# A minibinder against a bacterial flavodoxin-like protein

A lone phenylalanine, set in a loop beside a helix crowded with arginines, marks the site addressed here on a bacterial flavodoxin-like domain-containing protein. The binder is an 84-residue minibinder. All structures and outcomes below come from computation, and none is measured.

Target sequence: MFGKKKKALVIYHTKTGHTAEAAEAVARGLKAGKVDATVKSVSEARPDELEDYSIIAVGSPTRGARPARKVKSFIKGLDRKALKGKKATVFSAYAGFRGKATLRRLRRLLRRRGAKVVLRGVAVKAGAPLSLWKGPQASPEDVARLEELGRKLARKA

Starting binder: NEIERLIERLKEIYSKLQILEEIANKFLDAVEDEEDAQLAAGIDIIEYEKSNPPTDKIIDGLFDILFALWQSTEERLQEAIAQA

The phenylalanine is target F97, initially surrounded by binder Y14, L17 and E21 from helix 1 and F63 and F67 from helix 2. Further along, acidic binder residues face the target's basic side chains. Each variant mutates the working design, meaning the best binder so far, and is compared with it.

## 1. E32->D

Binder E32, in helix 1, forms salt bridges with target R104 and R107 and lies against R120, which it also hydrogen-bonds through its backbone. When the shorter aspartate goes in, predicted affinity holds.

D32 keeps the bridges and still rests on R120, though without the hydrogen bond. Elsewhere, binder Y14 and I45 gain contact with target P129 and R111, while binder D60 loses its bridge to R66. These changes may cancel, and the mutation is not kept.

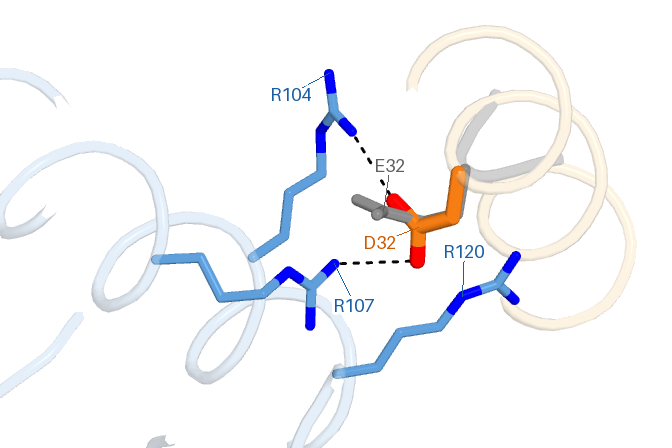
E32->D, with the old side chain in gray, the new in orange, and target R104, R107 and R120 in blue. Only one of the repeated predictions is pictured each time, with dashes for its possible hydrogen bonds; the text goes by what most predictions agree on, which may be fewer bonds.

## 2. S15->A

Binder S15, in helix 1, has no lasting contact with the target. Predicted affinity following the mutation is maintained. Alanine finds no partner either, which probably explains the result, and serine stays.

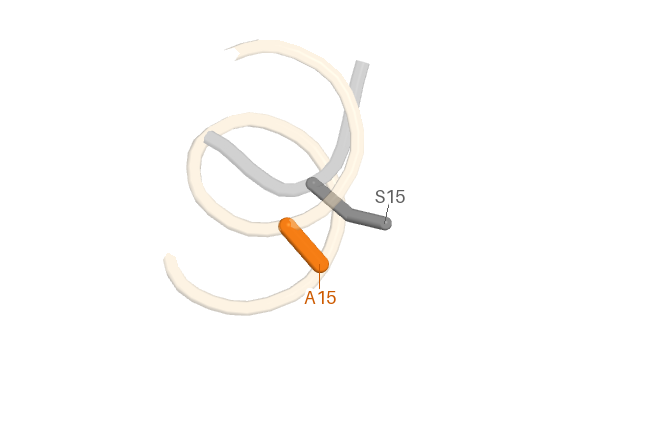
S15->A, with no target residue near enough to show.

## 3. L28->W + D33->M + E49->Q

In helix 1, binder L28 rests on target K100 and A101, and D33 pairs with R120. In helix 2, E49 bridges target R108 and R112. The predicted effect is strongly unfavorable for binding.

W28 lies against R104 instead, M33 loses R120, and Q49 touches R108 and hydrogen-bonds to R112 without any charge pairing. Binder E35 also loses its bridge to R104, and F63 leaves F97. Removing acids from a basic interface while adding bulk plausibly does the damage, but no single mutation can be blamed. All are discarded.

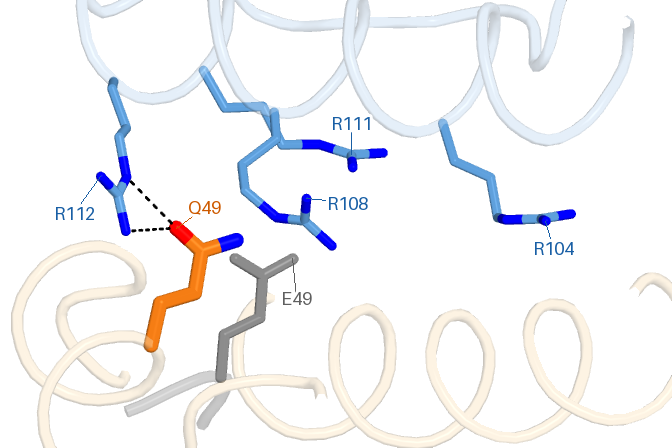
E49->Q with target R104, R108, R111 and R112.

## 4. I46->V

Binder I46, in helix 2, only grazes target R111 and R112. With valine in its place, modelled affinity holds. The smaller side chain gives up a contact that apparently matters little, and the working design is unchanged.

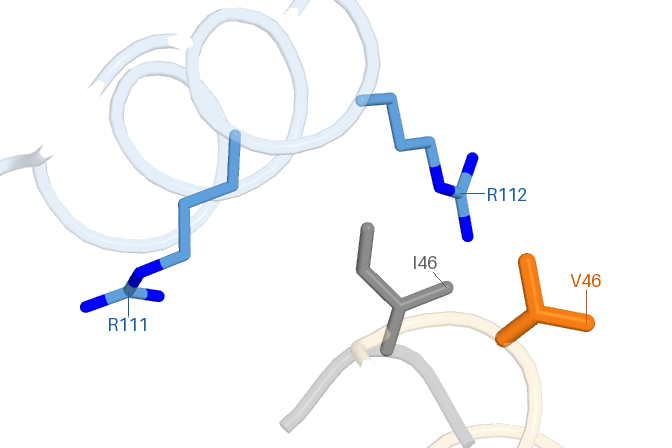
I46->V with target R111 and R112.

## 5. Y14->F

Binder Y14, in helix 1, lies against target F97. Following removal of its hydroxyl, computed affinity is maintained. F14 touches F97, P129 and L130, suggesting that the ring does the work here. The wider contact brings no clear gain, so tyrosine remains.

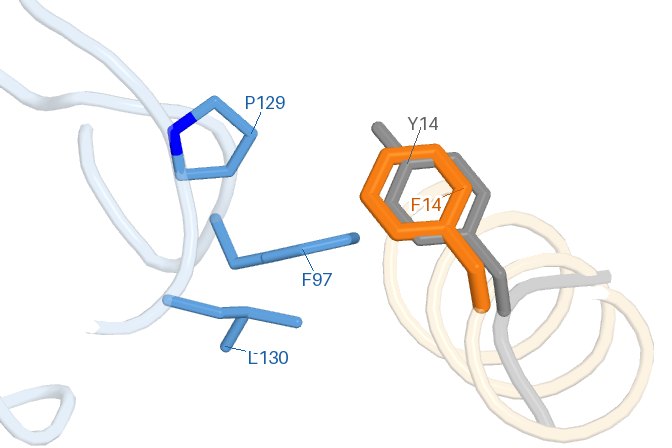
Y14->F with target F97, P129 and L130.

## 6. P53->E

Binder P53, in helix 2, has no consistent partner on the target. The predicted effect of glutamate here is favorable for binding.

E53 forms a salt bridge with target R112, taking over from binder E49. Binder E32 trades its R104 bridge for one with R120, and target R66 gains packing from D60 and a bridge from D64. The added charge likely suits this basic surface, although removing proline may also let the helix settle differently. This variant becomes the working design.

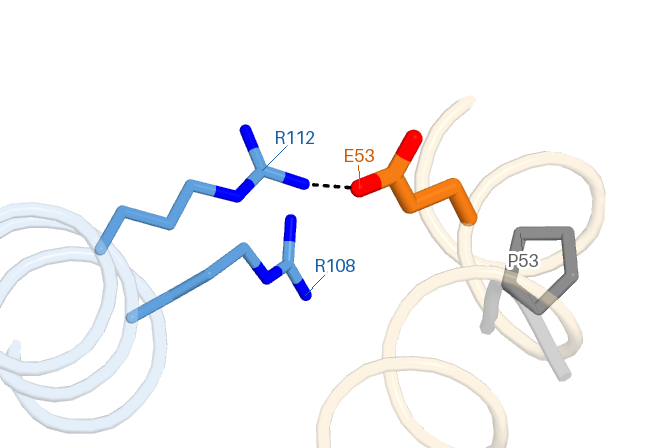
P53->E, with the old binder laid onto the new pose, beside target R108 and R112.

## 7. E32->D + D33->N + D56->E

In helix 1, binder E32 now bridges target R107 and R120, and D33 also pairs with R120. In helix 2, D56 bridges R104 and R108. When these mutations go in together, predicted affinity rises.

D32 bridges R104 and R107 and rests on R120, while N33 holds R120 by a hydrogen bond. The longer E56 keeps its bridges and also lies along R104. The gain may reflect a better fit of side-chain lengths to the arginines. E32->D alone is neutral in the starting binder, and the credit here cannot be divided. All three mutations are carried forward.

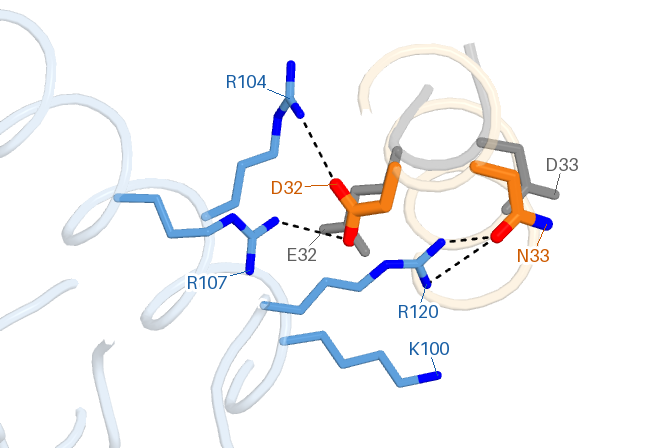
E32->D + D33->N with target K100, R104, R107 and R120.

## 8. Q71->Y

Binder Q71, in helix 2, makes no regular contact with the target. Predicted affinity following the mutation, with the working design as reference, is maintained. Y71 merely brushes target L130, probably too lightly to help, and binder E56 no longer lies along R104. Glutamine stays.

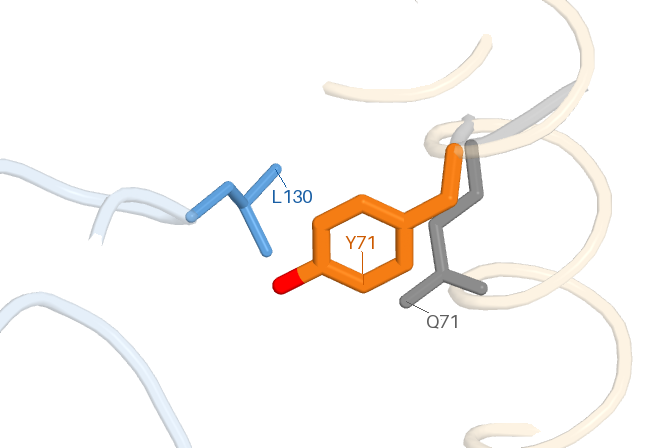
Q71->Y with target L130.

## 9. I46->L

In the current working design, binder I46 of helix 2 has no persistent target contact. The computed effect of leucine is neutral for binding. This isomer also seems to sit outside the interface, and it is not adopted.

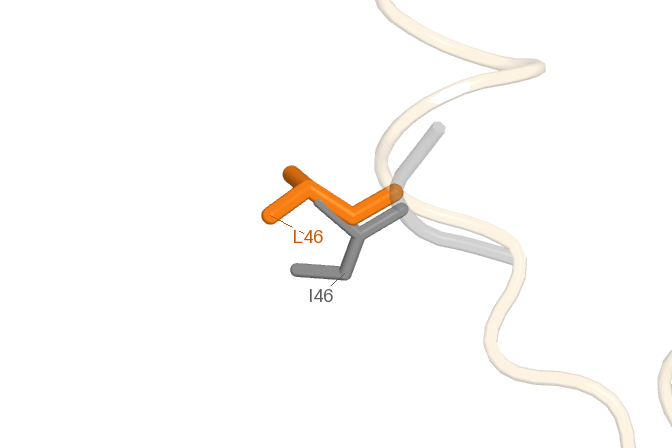
I46->L, with no target residue within drawing range.

## 10. A24->S

Binder A24, in helix 1, lacks a stable partner on the target. When serine replaces it, expected affinity holds. S24 grazes target R98, apparently without a useful hydrogen bond, and binder E56 loses its packing against R104. Alanine is retained.

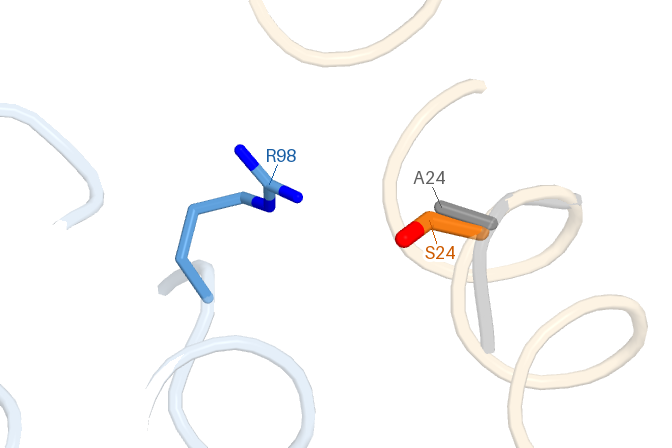
A24->S with target R98.

## 11. N52->Q

Binder N52, in helix 2, just reaches target R104. After the amide side chain is lengthened, modelled affinity is maintained. Q52 meets R104 just as faintly, so the extra reach seems to offer nothing, and N52 stays.

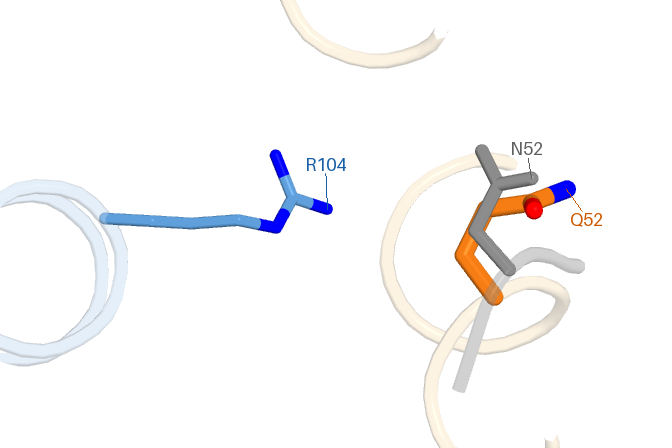
N52->Q with target R104.

## 12. D36->I + E56->R + E74->Q

Binder D36, in helix 1, pairs with target R120. In helix 2, E56 bridges R104 and R108, and E74 skims L130 and L132. The predicted effect is strongly unfavorable for binding.

I36 touches R120 but cannot pair with its charge, R56 brings a positive charge close to R104 and R108, and Q74 still skims L130. Nearby pairings shift: binder D32 moves its bridge from R104 to R120, E53 moves from R112 to R108, and N33 loses its hydrogen bond. Repulsion at position 56 is a likely cause, though it is not tested alone. The variant is dropped.

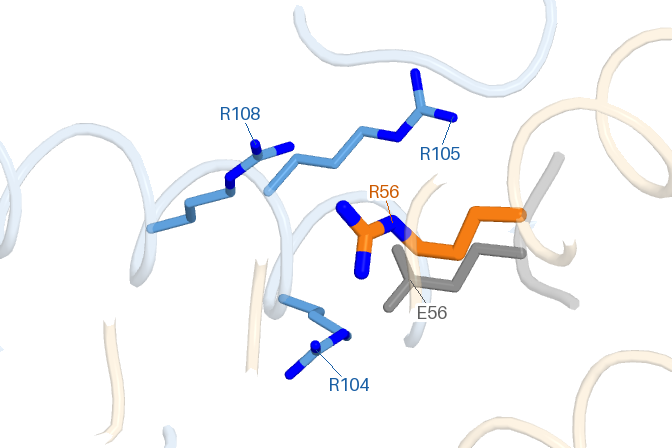
E56->R with target R104, R105 and R108.

## 13. Y14->R + N25->Q + F63->W

In helix 1, binder Y14 now covers target F97, P129 and L130, and N25 rests on K100. In helix 2, F63 lies against F97 and R98. With these mutations in the binder, predicted affinity falls.

R14 has no lasting contact, and Q25 hardly reaches K100. W63 keeps its partners and adds target G64, but binder F67 loses F97. New contacts from binder E21 to R98 and E53 to R108 do not compensate. Opening the aromatic enclosure around F97 is a plausible reason, although the mutations cannot be separated. None is kept.

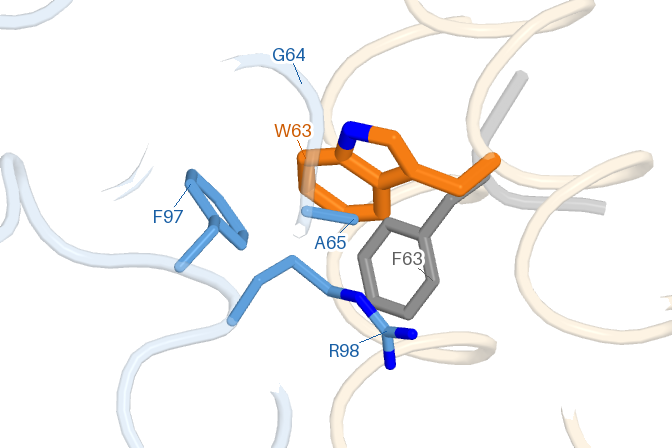
F63->W with target G64, A65, F97 and R98.

## 14. A24->S + F27->Y + Q71->Y

Binder A24 and F27 in helix 1 and Q71 in helix 2 all lack regular target contacts. Following the combined change, computed affinity is maintained.

S24 brushes target R98, Y27 finds no partner, and Y71 settles on L130. Binder E49 regains its R112 bridge, while E56 loses its packing against R104. These mostly peripheral changes may offset one another, and the working design stands.

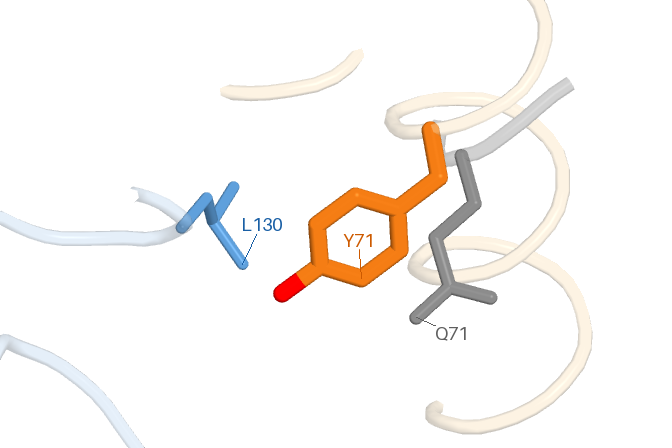
Q71->Y in the combined variant, with target L130.

## 15. I59->L

Binder I59, in helix 2, makes glancing contact with target R98. The predicted effect is neutral for binding. L59 touches R98 equally lightly, suggesting that branching matters little here, and isoleucine remains.

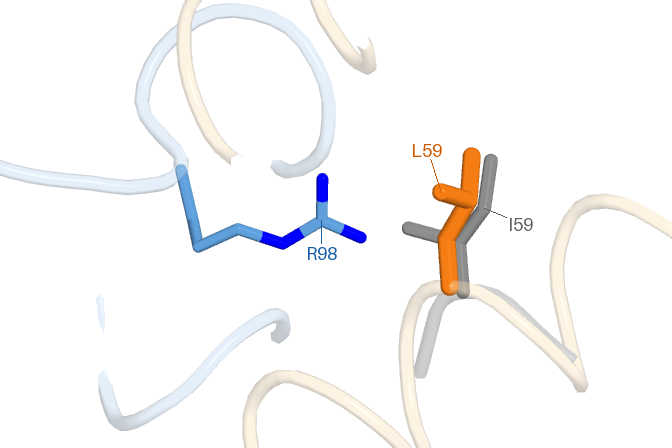
I59->L with target R98.

## 16. S15->G

Binder S15, in helix 1, still has no partner on the target. When glycine goes in, predicted affinity holds. G15 makes no lasting contact either, so, as with alanine, the position appears unimportant for recognition. Serine is kept.

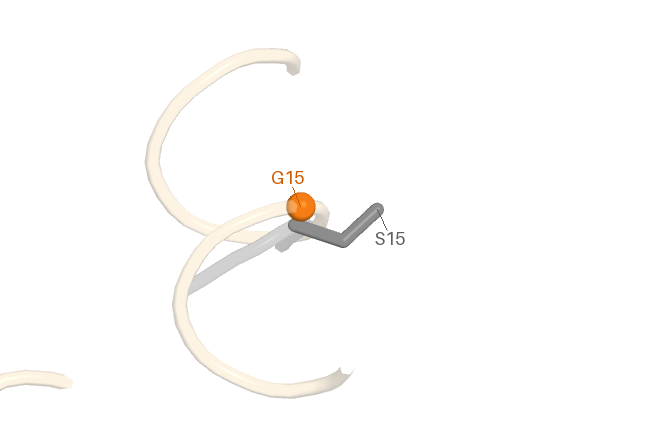
S15->G, with no target residue close enough to appear.

## The final design and what the target favors

The best design overall is variant 7, carrying E32->D + D33->N + P53->E + D56->E. It is predicted to bind better than the starting binder, and its interface is modelled with confidence.

Final binder: NEIERLIERLKEIYSKLQILEEIANKFLDAVDNEEDAQLAAGIDIIEYEKSNEPTEKIIDGLFDILFALWQSTEERLQEAIAQA

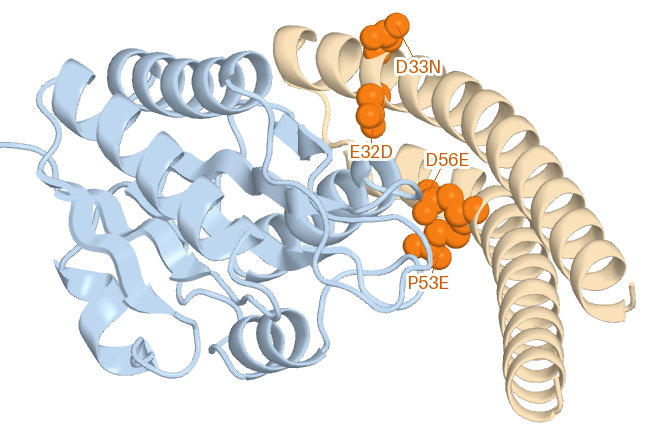
The whole final complex, with the target in pale blue, the binder in pale orange, and side chains that differ from the start as orange spheres.

The predictions favor a binder with a nonpolar patch beside a long acidic face. The patch needs aromatic or aliphatic side chains: binder Y14, L17, F63 and F67 enclose target F97, and Y14, F67 and W70 cover L130. Phenylalanine serves about as well as tyrosine at position 14. Nearby, binder E21 hydrogen-bonds to the backbone of target R98, and N25 and L28 rest on K100.

On the acidic face, the models favor carboxylates that reach the target's basic groups. In helix 1, binder D29 meets target K100, D32 meets R104 and R107, E35 meets R104, and D36 meets R120, assisted by the neutral amide of N33. In helix 2, E49 pairs with R111, E53 with R112, E56 with R104 and R108, D60 with R66, R98 and R105, and D64 with R66.

The predictions disfavor combinations that strip away these acids, set a positive charge against the arginines, or remove a ring from around F97. Tryptophan at binder position 28 or 63 also warrants caution, though each appears only alongside other mutations. The substitutions tried at the marginal positions 15, 24, 27, 46, 52, 59 and 71 leave predicted binding essentially unchanged.